Changing an antibody Fv at its interface with a DUF4178 protein

The target, from a DUF4178 domain-containing protein of the Asgard archaea: MKPKNQELRRIVCAVGGSQVTVEVGEVFYCEFSRHGSVGEDAEFEIDDTTVFTHERTETEYLYPERMKPGWTGGDAERGKWYFKAHRPGKATLTVRTMFRFEVQDVCRIEITVVF

The starting antibody Fv: VH: QVQLTESGPGLVAPSQSLSITCTVSGFSLTDNPVHWVRQPPGKGLEWLVVIDPEDETGYNSALKSRLSISKDNSKSQVFLKMNSLQTDDTAMYYCARFVLPVYWGQGTTLTVSS VL: DIELTQSPATLSVTPGDSVSLSCRASQSVTDSLHWYQQKSHESPRLLIKYIDELDSGIPSRFSGSGSGTDFTLSINSVETEDFGMYFCQQRGVDGYTFGGGTKLEIK

The site spans the target's strand residues Gln19 to Thr21 and Glu23 to Glu26, loop residues Arg9 and Val24, the stretch from Lys84 to Lys90, and the C-terminal Thr112 to Phe115. Every structure and binding outcome here comes from computation, not measurement. Numbering is sequential along each chain. Antibody residues are marked heavy-chain or light-chain, and the rest belong to the target. Each mutant is compared with the parent, the best design up to that point.

1. What does heavy-chain D52F + light-chain Y50I do? Heavy-chain Asp52 rests against Phe115, while light-chain Tyr50 lies along Arg9 and hydrogen-bonds to it, to Glu23 and to the Thr21 backbone. Predicted affinity falls sharply, and the parent stays. The mutant cannot be placed reliably on the target. Isoleucine lacks tyrosine's ring and hydroxyl, and phenylalanine adds bulk, so either could be responsible.

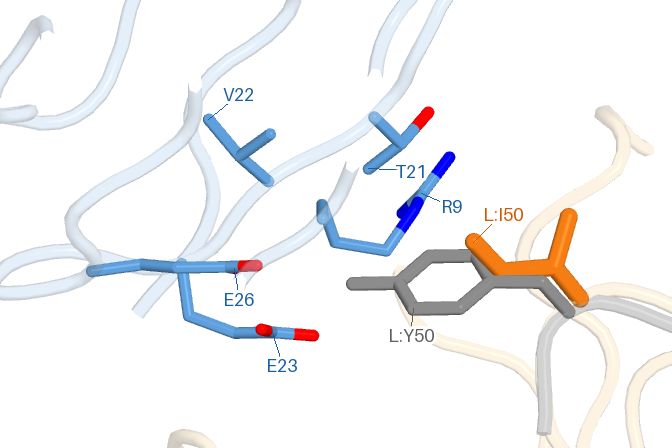
Light-chain Y50I laid onto the parent's pose near Arg9, Thr21 and Glu23, with the old side chain gray, the new one orange and target residues blue. These views use one predicted model apiece and draw its polar contacts as dashes; the text goes by what most predictions agree on, which may be fewer bonds.

2. Heavy-chain Asn32 only grazes Gly25; how does N32Y fare? It brings a predicted gain and becomes the parent. Tyr32 itself makes no consistent contact, but heavy-chain Val99 gains a backbone hydrogen bond to Glu23 and heavy-chain Pro101 meets Gln6, while light-chain Tyr50 loses its bond to Glu23. The benefit is probably indirect, perhaps through the seating of neighboring loops.

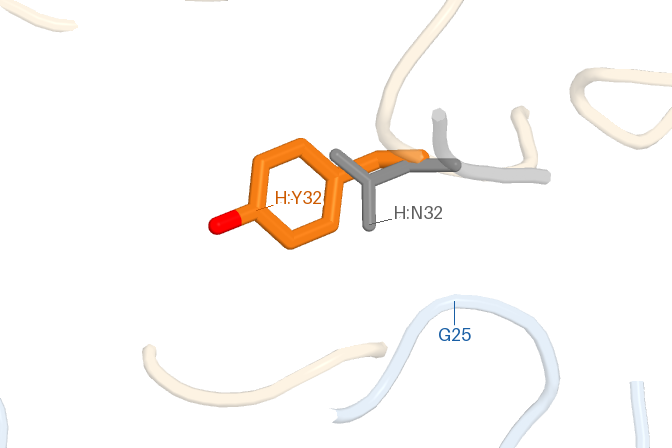
Heavy-chain N32Y beside the target's Gly25.

3. What follows from heavy-chain V99R + light-chain T30Y? Heavy-chain Val99 touches Glu23 and bonds to it through its backbone, and light-chain Thr30 hydrogen-bonds to Thr21. Predicted affinity rises, and both changes carry forward. Heavy-chain Arg99 lies against Glu23 and Gly25 and bonds to the backbone of Val24 and Gly25. Light-chain Tyr30 contacts Gln19 and bonds to its backbone. A long, positive hydrogen-bond donor plausibly suits the acidic stretch around Glu23, though the two changes share the result.

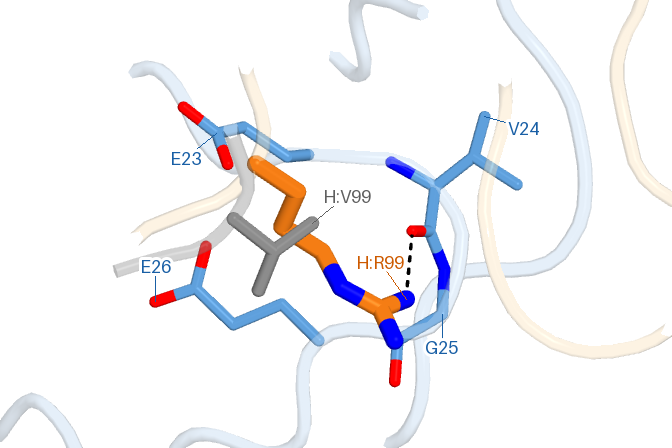
Heavy-chain V99R beside the target's Glu23, Val24, Gly25 and Glu26.

4. Light-chain Tyr30 engages Gln19, and light-chain Tyr96 rests on Phe115 and bonds to its backbone; what about Y30T + Y96F? Predicted affinity is about level, so the parent stays. Thr30 recovers the bond to Thr21, and Phe96 keeps the Phe115 contact without the hydrogen bond. Neither tyrosine seems essential, unless opposing effects cancel.

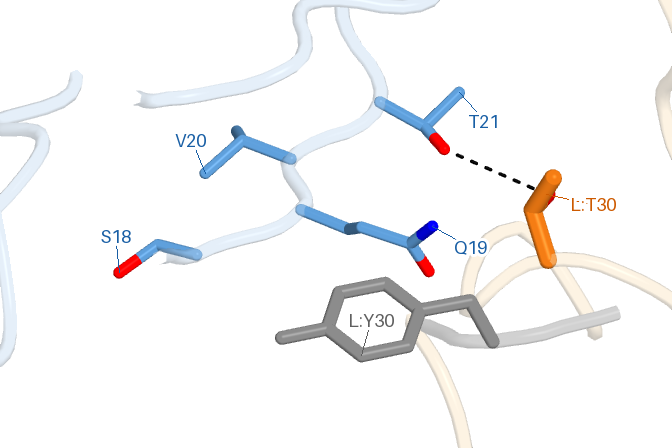
Light-chain Y30T beside the target's Gln19, Val20 and Thr21.

5. How does light-chain Y30T + V93I compare? Light-chain Tyr30 still engages Gln19, and light-chain Val93 sits against Pro88 and Gly89. The result is a predicted gain and a new parent. Thr30 again bonds to Thr21, while Ile93 keeps valine's contacts and also reaches Lys90 and Thr112. Since Y30T was part of a neutral pair, fuller packing by isoleucine is the likelier cause.

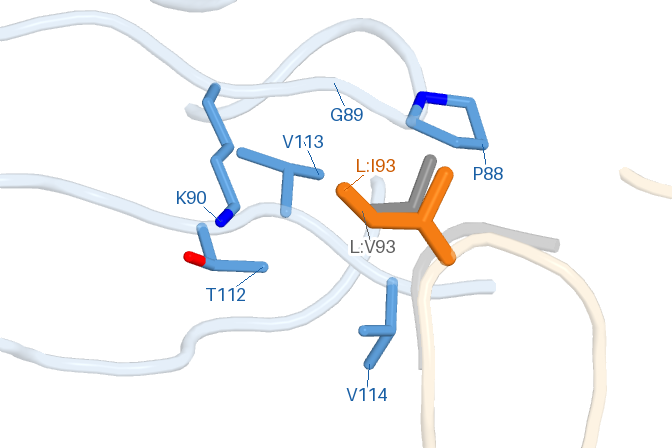
Light-chain V93I beside the target's Pro88, Gly89, Lys90 and Thr112.

6. Light-chain Ile93 covers that patch, and light-chain Tyr96 holds Phe115 by packing and a hydrogen bond; where does I93E + Y96W lead? It leads to a large predicted loss and is dropped. No dependable bound structure emerges. Glutamate may put charge where nonpolar packing is preferred, despite nearby Lys90, or tryptophan may be too bulky beside Phe115.

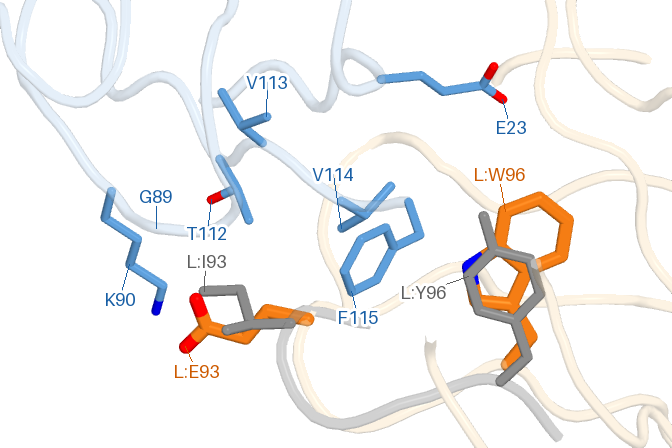
Light-chain I93E + Y96W near the target's Lys90, Thr112, Val114 and Phe115.

7. What is the effect of heavy-chain F98H + light-chain Y50F? Heavy-chain Phe98 just brushes Glu23, while light-chain Tyr50 lies along Arg9 and, in this parent, bonds to both Arg9 and Glu23. Predicted affinity falls, and neither change is kept. Heavy-chain His98 remains marginal, and light-chain Phe50 keeps the Arg9 packing but loses both bonds. Heavy-chain Glu56 also loses its salt bridge to Arg87. The cost could lie in the missing hydroxyl or in histidine disturbing its loop.

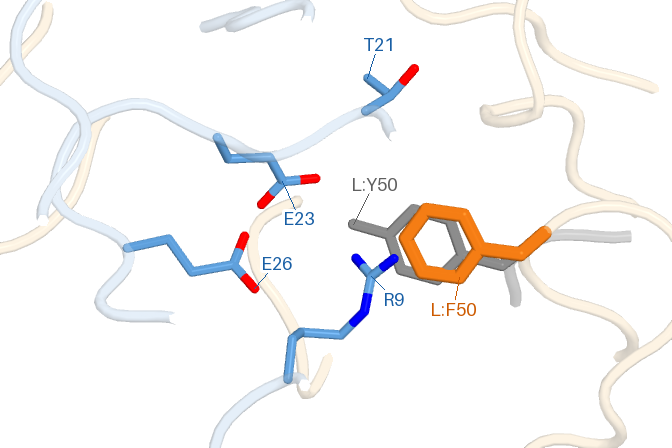
Light-chain Y50F near the target's Arg9, Thr21 and Glu23.

8. Heavy-chain Pro33 contacts Val24, while heavy-chain Pro53 and Phe98 skim Val24 and Glu23, respectively; what comes of P33Y + P53V + F98L? Predicted affinity falls steeply, and the parent stands. The modelled placement is too uncertain to give contacts. Removing two prolines may alter the loops, and tyrosine may crowd Val24, but the three changes cannot be separated.

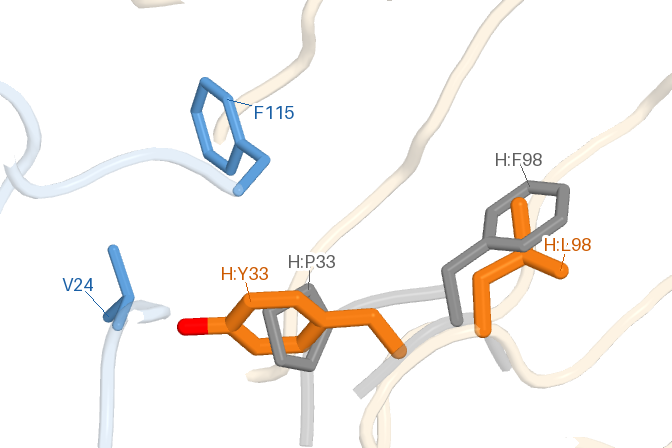
Heavy-chain P33Y and F98L near the target's Val24 and Phe115.

9. What happens with heavy-chain P53L + E54Y? Heavy-chain Pro53 scarcely reaches Val24, and heavy-chain Glu54 has no lasting contact. Predicted affinity rises, making this the parent. Leu53 settles against Val24 and Gly25, while Tyr54 touches Val24 and His86 and hydrogen-bonds to His86. Heavy-chain Tyr32 also gains a bond to Gln6. Together the new side chains probably bury more of the nonpolar surface around Val24.

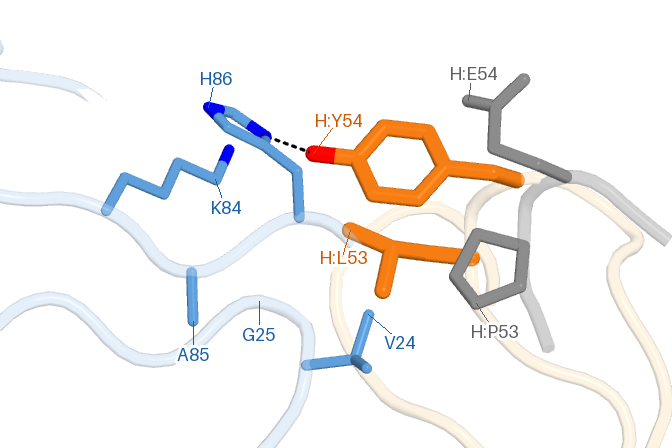
Heavy-chain P53L + E54Y beside the target's Val24, Gly25 and His86.

10. Heavy-chain Asp52 lies against Val24 and Phe115, and heavy-chain Gly58 and Pro101 lightly touch Phe115 and Asn5, respectively; how does D52I + G58I + P101T do? The predicted loss is large, and the mutant is set aside. Ile52 keeps the old contacts, Ile58 meets Phe115, and Thr101 makes no consistent contact. Despite some gains elsewhere, heavy-chain Leu53 loses Gly25, Tyr54 loses Val24, and Tyr32 loses its bond to Gln6. The branched isoleucines may displace the loop that covers Val24.

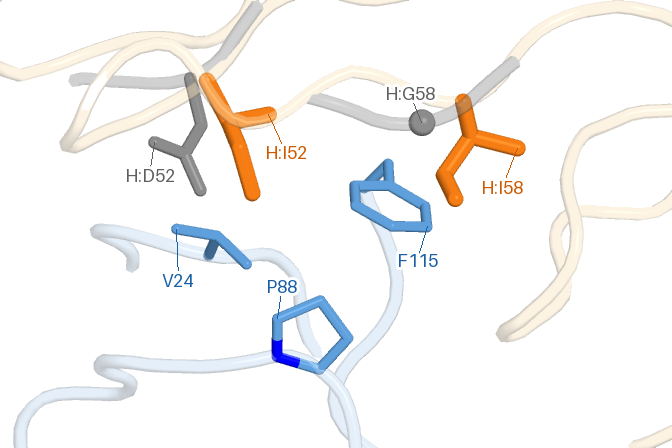
Heavy-chain D52I and G58I near the target's Val24, Pro88 and Phe115.

11. What of heavy-chain L100P + light-chain D52S + Y96F? Heavy-chain Leu100 grazes Glu23, light-chain Asp52 has no regular contact, and light-chain Tyr96 touches and bonds to Phe115. This is a predicted gain, and all three changes enter the parent. Neither heavy-chain Pro100 nor light-chain Ser52 holds a contact, while light-chain Phe96 lies against both Val114 and Phe115. Heavy-chain Arg99 gives up Gly25 and forms a salt bridge with Glu23, as light-chain Arg91 loses its own. Proline may help position the neighboring arginine, but no change is isolated, and Y96F was earlier part of a neutral pair.

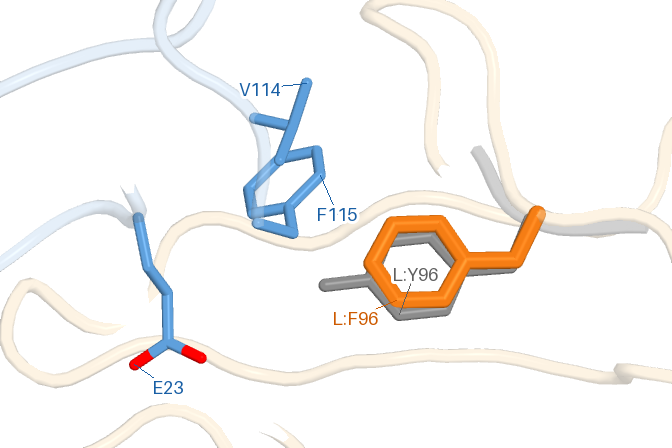
Light-chain Y96F beside the target's Glu23, Val114 and Phe115.

12. How does heavy-chain L53V + light-chain Y50I + G92F turn out? Heavy-chain Leu53 covers Val24 and Gly25, light-chain Tyr50 lies along Arg9 and bonds to it, and light-chain Gly92 brushes Val114. Predicted affinity falls sharply, leaving the parent in place. No trustworthy pose results, as with the earlier mutant carrying Y50I. That hints at a need for the ring beside Arg9, though the other two changes may contribute.

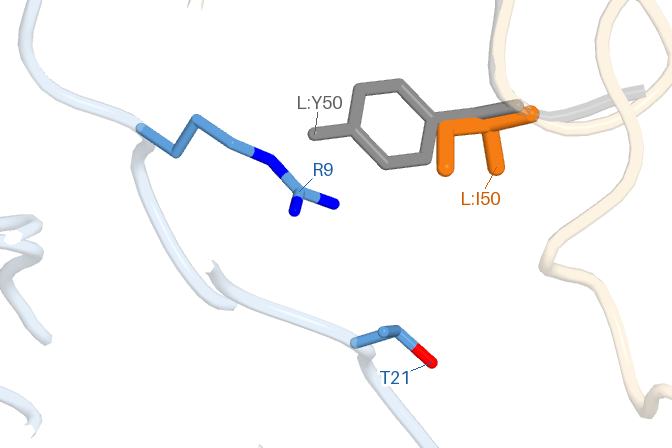
Light-chain Y50I laid onto the parent's pose near the target's Arg9 and Thr21.

13. Heavy-chain Asp31 and Tyr32 now only skim Gly25 and Glu23, respectively; what does D31L + Y32I do? Predicted affinity is essentially unchanged, and the parent is retained. Leu31 brushes Val24 and Gly25, and Ile32 brushes Glu23. Both positions appear peripheral, and whatever tyrosine contributed earlier does not seem to require its ring here.

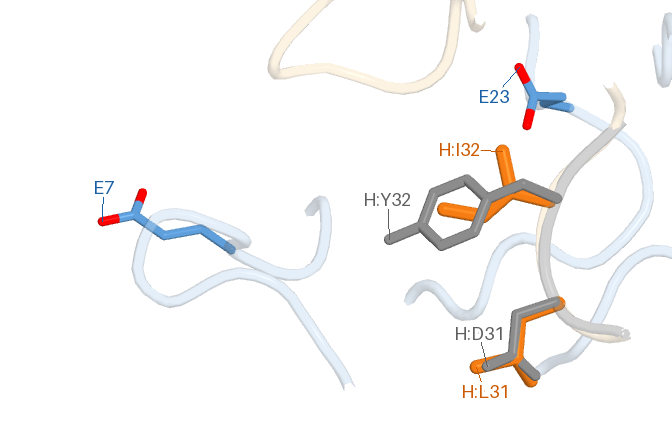
Heavy-chain D31L + Y32I with the target's Glu7 and Glu23.

14. Light-chain Tyr50 rests along Arg9 and hydrogen-bonds to it; what does Y50F do alone? There is no clear predicted gain or loss, so tyrosine stays. Phe50 keeps the packing without the bond, and light-chain Asp31 loses its packing against Thr21. The hydroxyl thus looks dispensable in this parent, with the ring sufficient beside arginine's flat, charged end. The loss in mutant 7 may reflect F98H, or the extra bond to Glu23 that tyrosine made then.

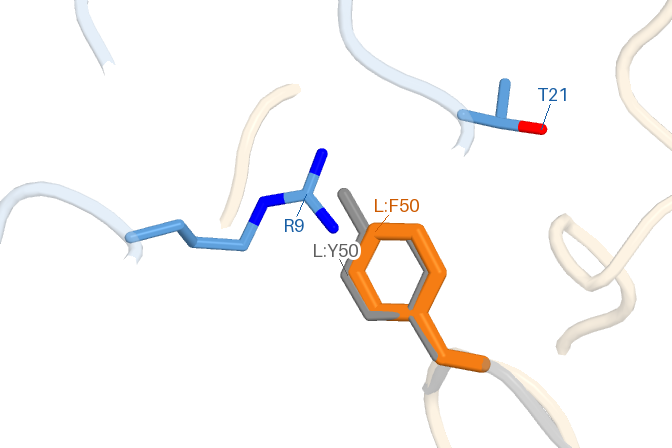
Light-chain Y50F beside the target's Arg9 and Thr21.

15. What results from heavy-chain P33L + L53F + R99E? Heavy-chain Pro33 touches Glu23 and Phe115, and Leu53 covers Val24 and Gly25. Heavy-chain Arg99 lies against Glu23 and Glu26, with a salt bridge and backbone bond to Glu23 and a bond to the Val24 backbone. A large predicted loss follows, and the mutant is discarded. Leu33 contacts Val24 and Phe115, and Phe53 keeps leucine's contacts, but Glu99 hardly reaches Glu23 and Val24. Repulsion from the target's glutamates is the likeliest cause, although it is not isolated.

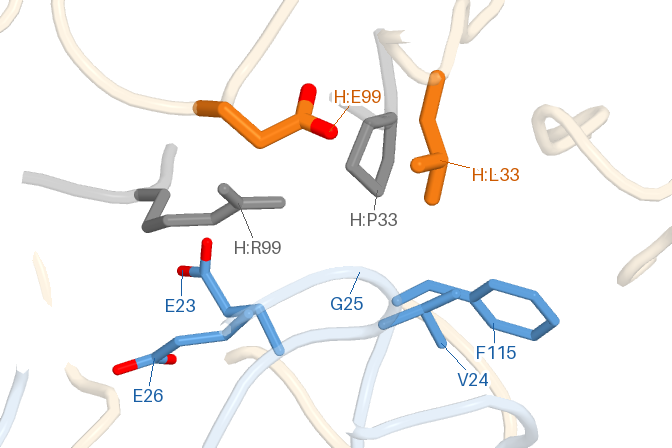
Heavy-chain R99E and P33L near the target's Glu23, Val24, Glu26 and Phe115.

16. Heavy-chain Asp31 grazes Gly25, and heavy-chain Arg99 makes those same bonds; how does D31E + R99Q fare? Predicted affinity falls, and the parent stays. Glu31 remains marginal, near Lys2 and Gly25. Gln99 still lies against Glu23 and Glu26 but loses the salt bridge and hydrogen bonds, and light-chain Arg91 pairs with Glu23 instead. Since heavy-chain position 31 tolerated leucine, losing the arginine probably matters more.

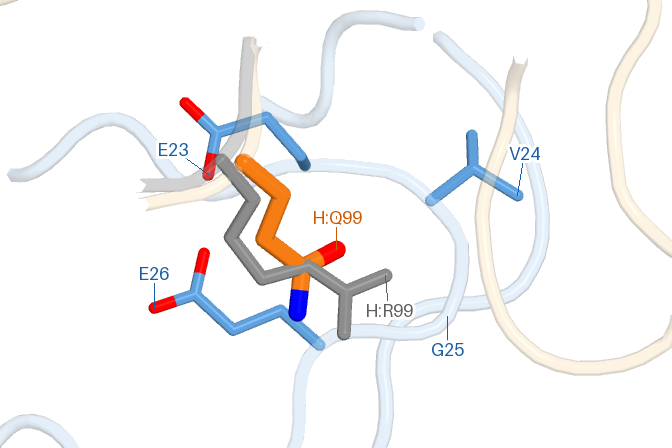
Heavy-chain R99Q beside the target's Glu23, Val24, Gly25 and Glu26.

17. What about heavy-chain L53V + F98I, where Leu53 covers Val24 and Gly25 and Phe98 brushes Glu23? The outcome is a predicted loss, and neither change is kept. Val53 only skims its partners, and Ile98 stays marginal. Heavy-chain Arg99 loses its bond to Val24, and light-chain Asp31 its bonds to Gln19. Valine may be too short, or heavy-chain Phe98 may support the loops, since every mutant replacing it shows a predicted loss.

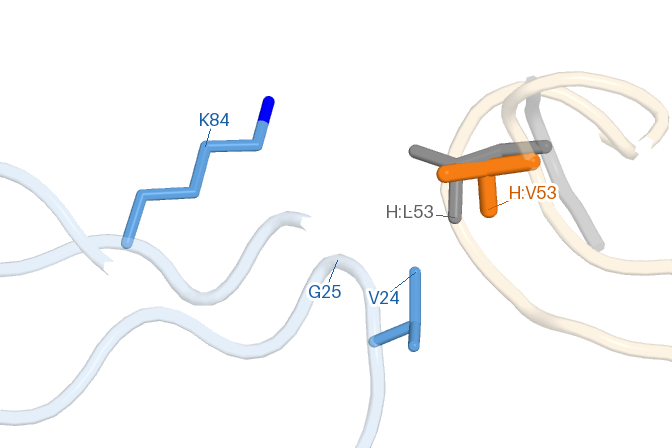
Heavy-chain L53V near the target's Val24, Gly25 and Lys84.

18. Heavy-chain Pro33 touches Glu23 and Phe115, and light-chain Arg91 and Gly92 lightly meet Val114; what does heavy-chain P33E + light-chain R91F + G92E do? Predicted affinity falls heavily, and the parent remains. The mutant has no reliable bound pose. Adding two negative charges and removing a positive one plausibly conflicts with Glu23, and replacing proline and glycine may also reshape the loops.

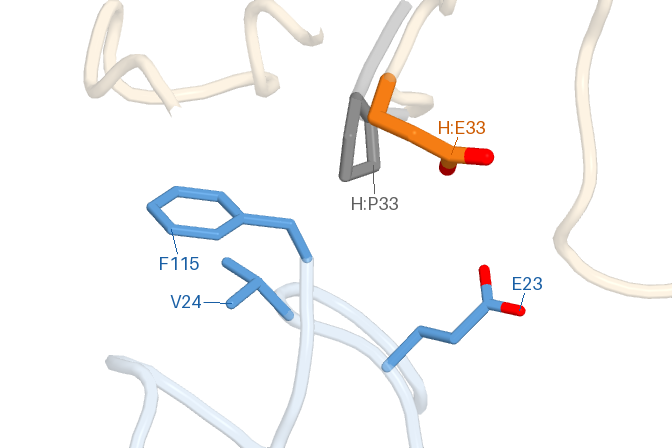
Heavy-chain P33E near the target's Glu23, Val24 and Phe115.

The best design overall is mutant 11, with a confidently modelled interface and a large predicted gain over the start. It carries heavy-chain N32Y + P53L + E54Y + V99R + L100P and light-chain D52S + V93I + Y96F, with light-chain position 30 back at threonine.

Its sequence: VH: QVQLTESGPGLVAPSQSLSITCTVSGFSLTDYPVHWVRQPPGKGLEWLVVIDLYDETGYNSALKSRLSISKDNSKSQVFLKMNSLQTDDTAMYYCARFRPPVYWGQGTTLTVSS VL: DIELTQSPATLSVTPGDSVSLSCRASQSVTDSLHWYQQKSHESPRLLIKYISELDSGIPSRFSGSGSGTDFTLSINSVETEDFGMYFCQQRGIDGFTFGGGTKLEIK

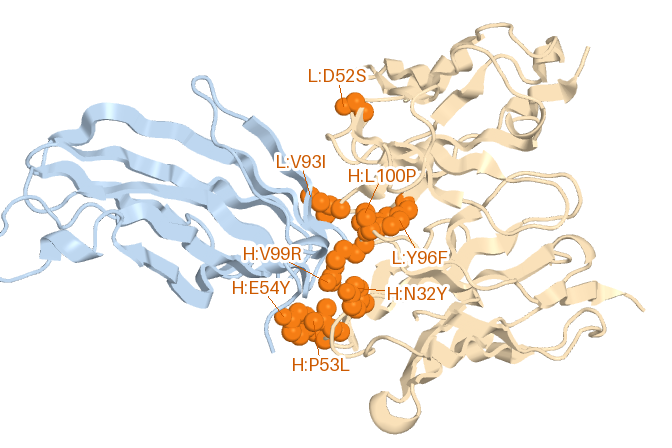
The final complex, with the target pale blue, the antibody pale orange and side chains that differ from the start as orange spheres.

For this target, the predictions favor a positive, hydrogen-bonding arginine at heavy-chain 99, facing Glu23 and Glu26. Beside it, they favor leucine and tyrosine at heavy-chain 53 and 54, covering Val24 and reaching His86. Phe115 is met by heavy-chain Pro33, His35, Val50 and Asp52 and by a ring at light-chain 96, where phenylalanine serves. Isoleucine suits light-chain 93, against Pro88 to Lys90 and Thr112. Light-chain 50 appears to need an aromatic ring beside Arg9, with the hydroxyl optional in the final design. The small polar light-chain Thr30, Asp31 and Ser32 hold Gln19 to Thr21.

The predictions disfavor new acidic residues near Glu23 or at light-chain 93, shortening heavy-chain 53 to valine, isoleucine at light-chain 50, and added bulk around Phe115. Replacing heavy-chain Pro33 or Phe98, or light-chain Gly92, also accompanies predicted losses. These cautions come from combined changes, so each is an inference about the individual position.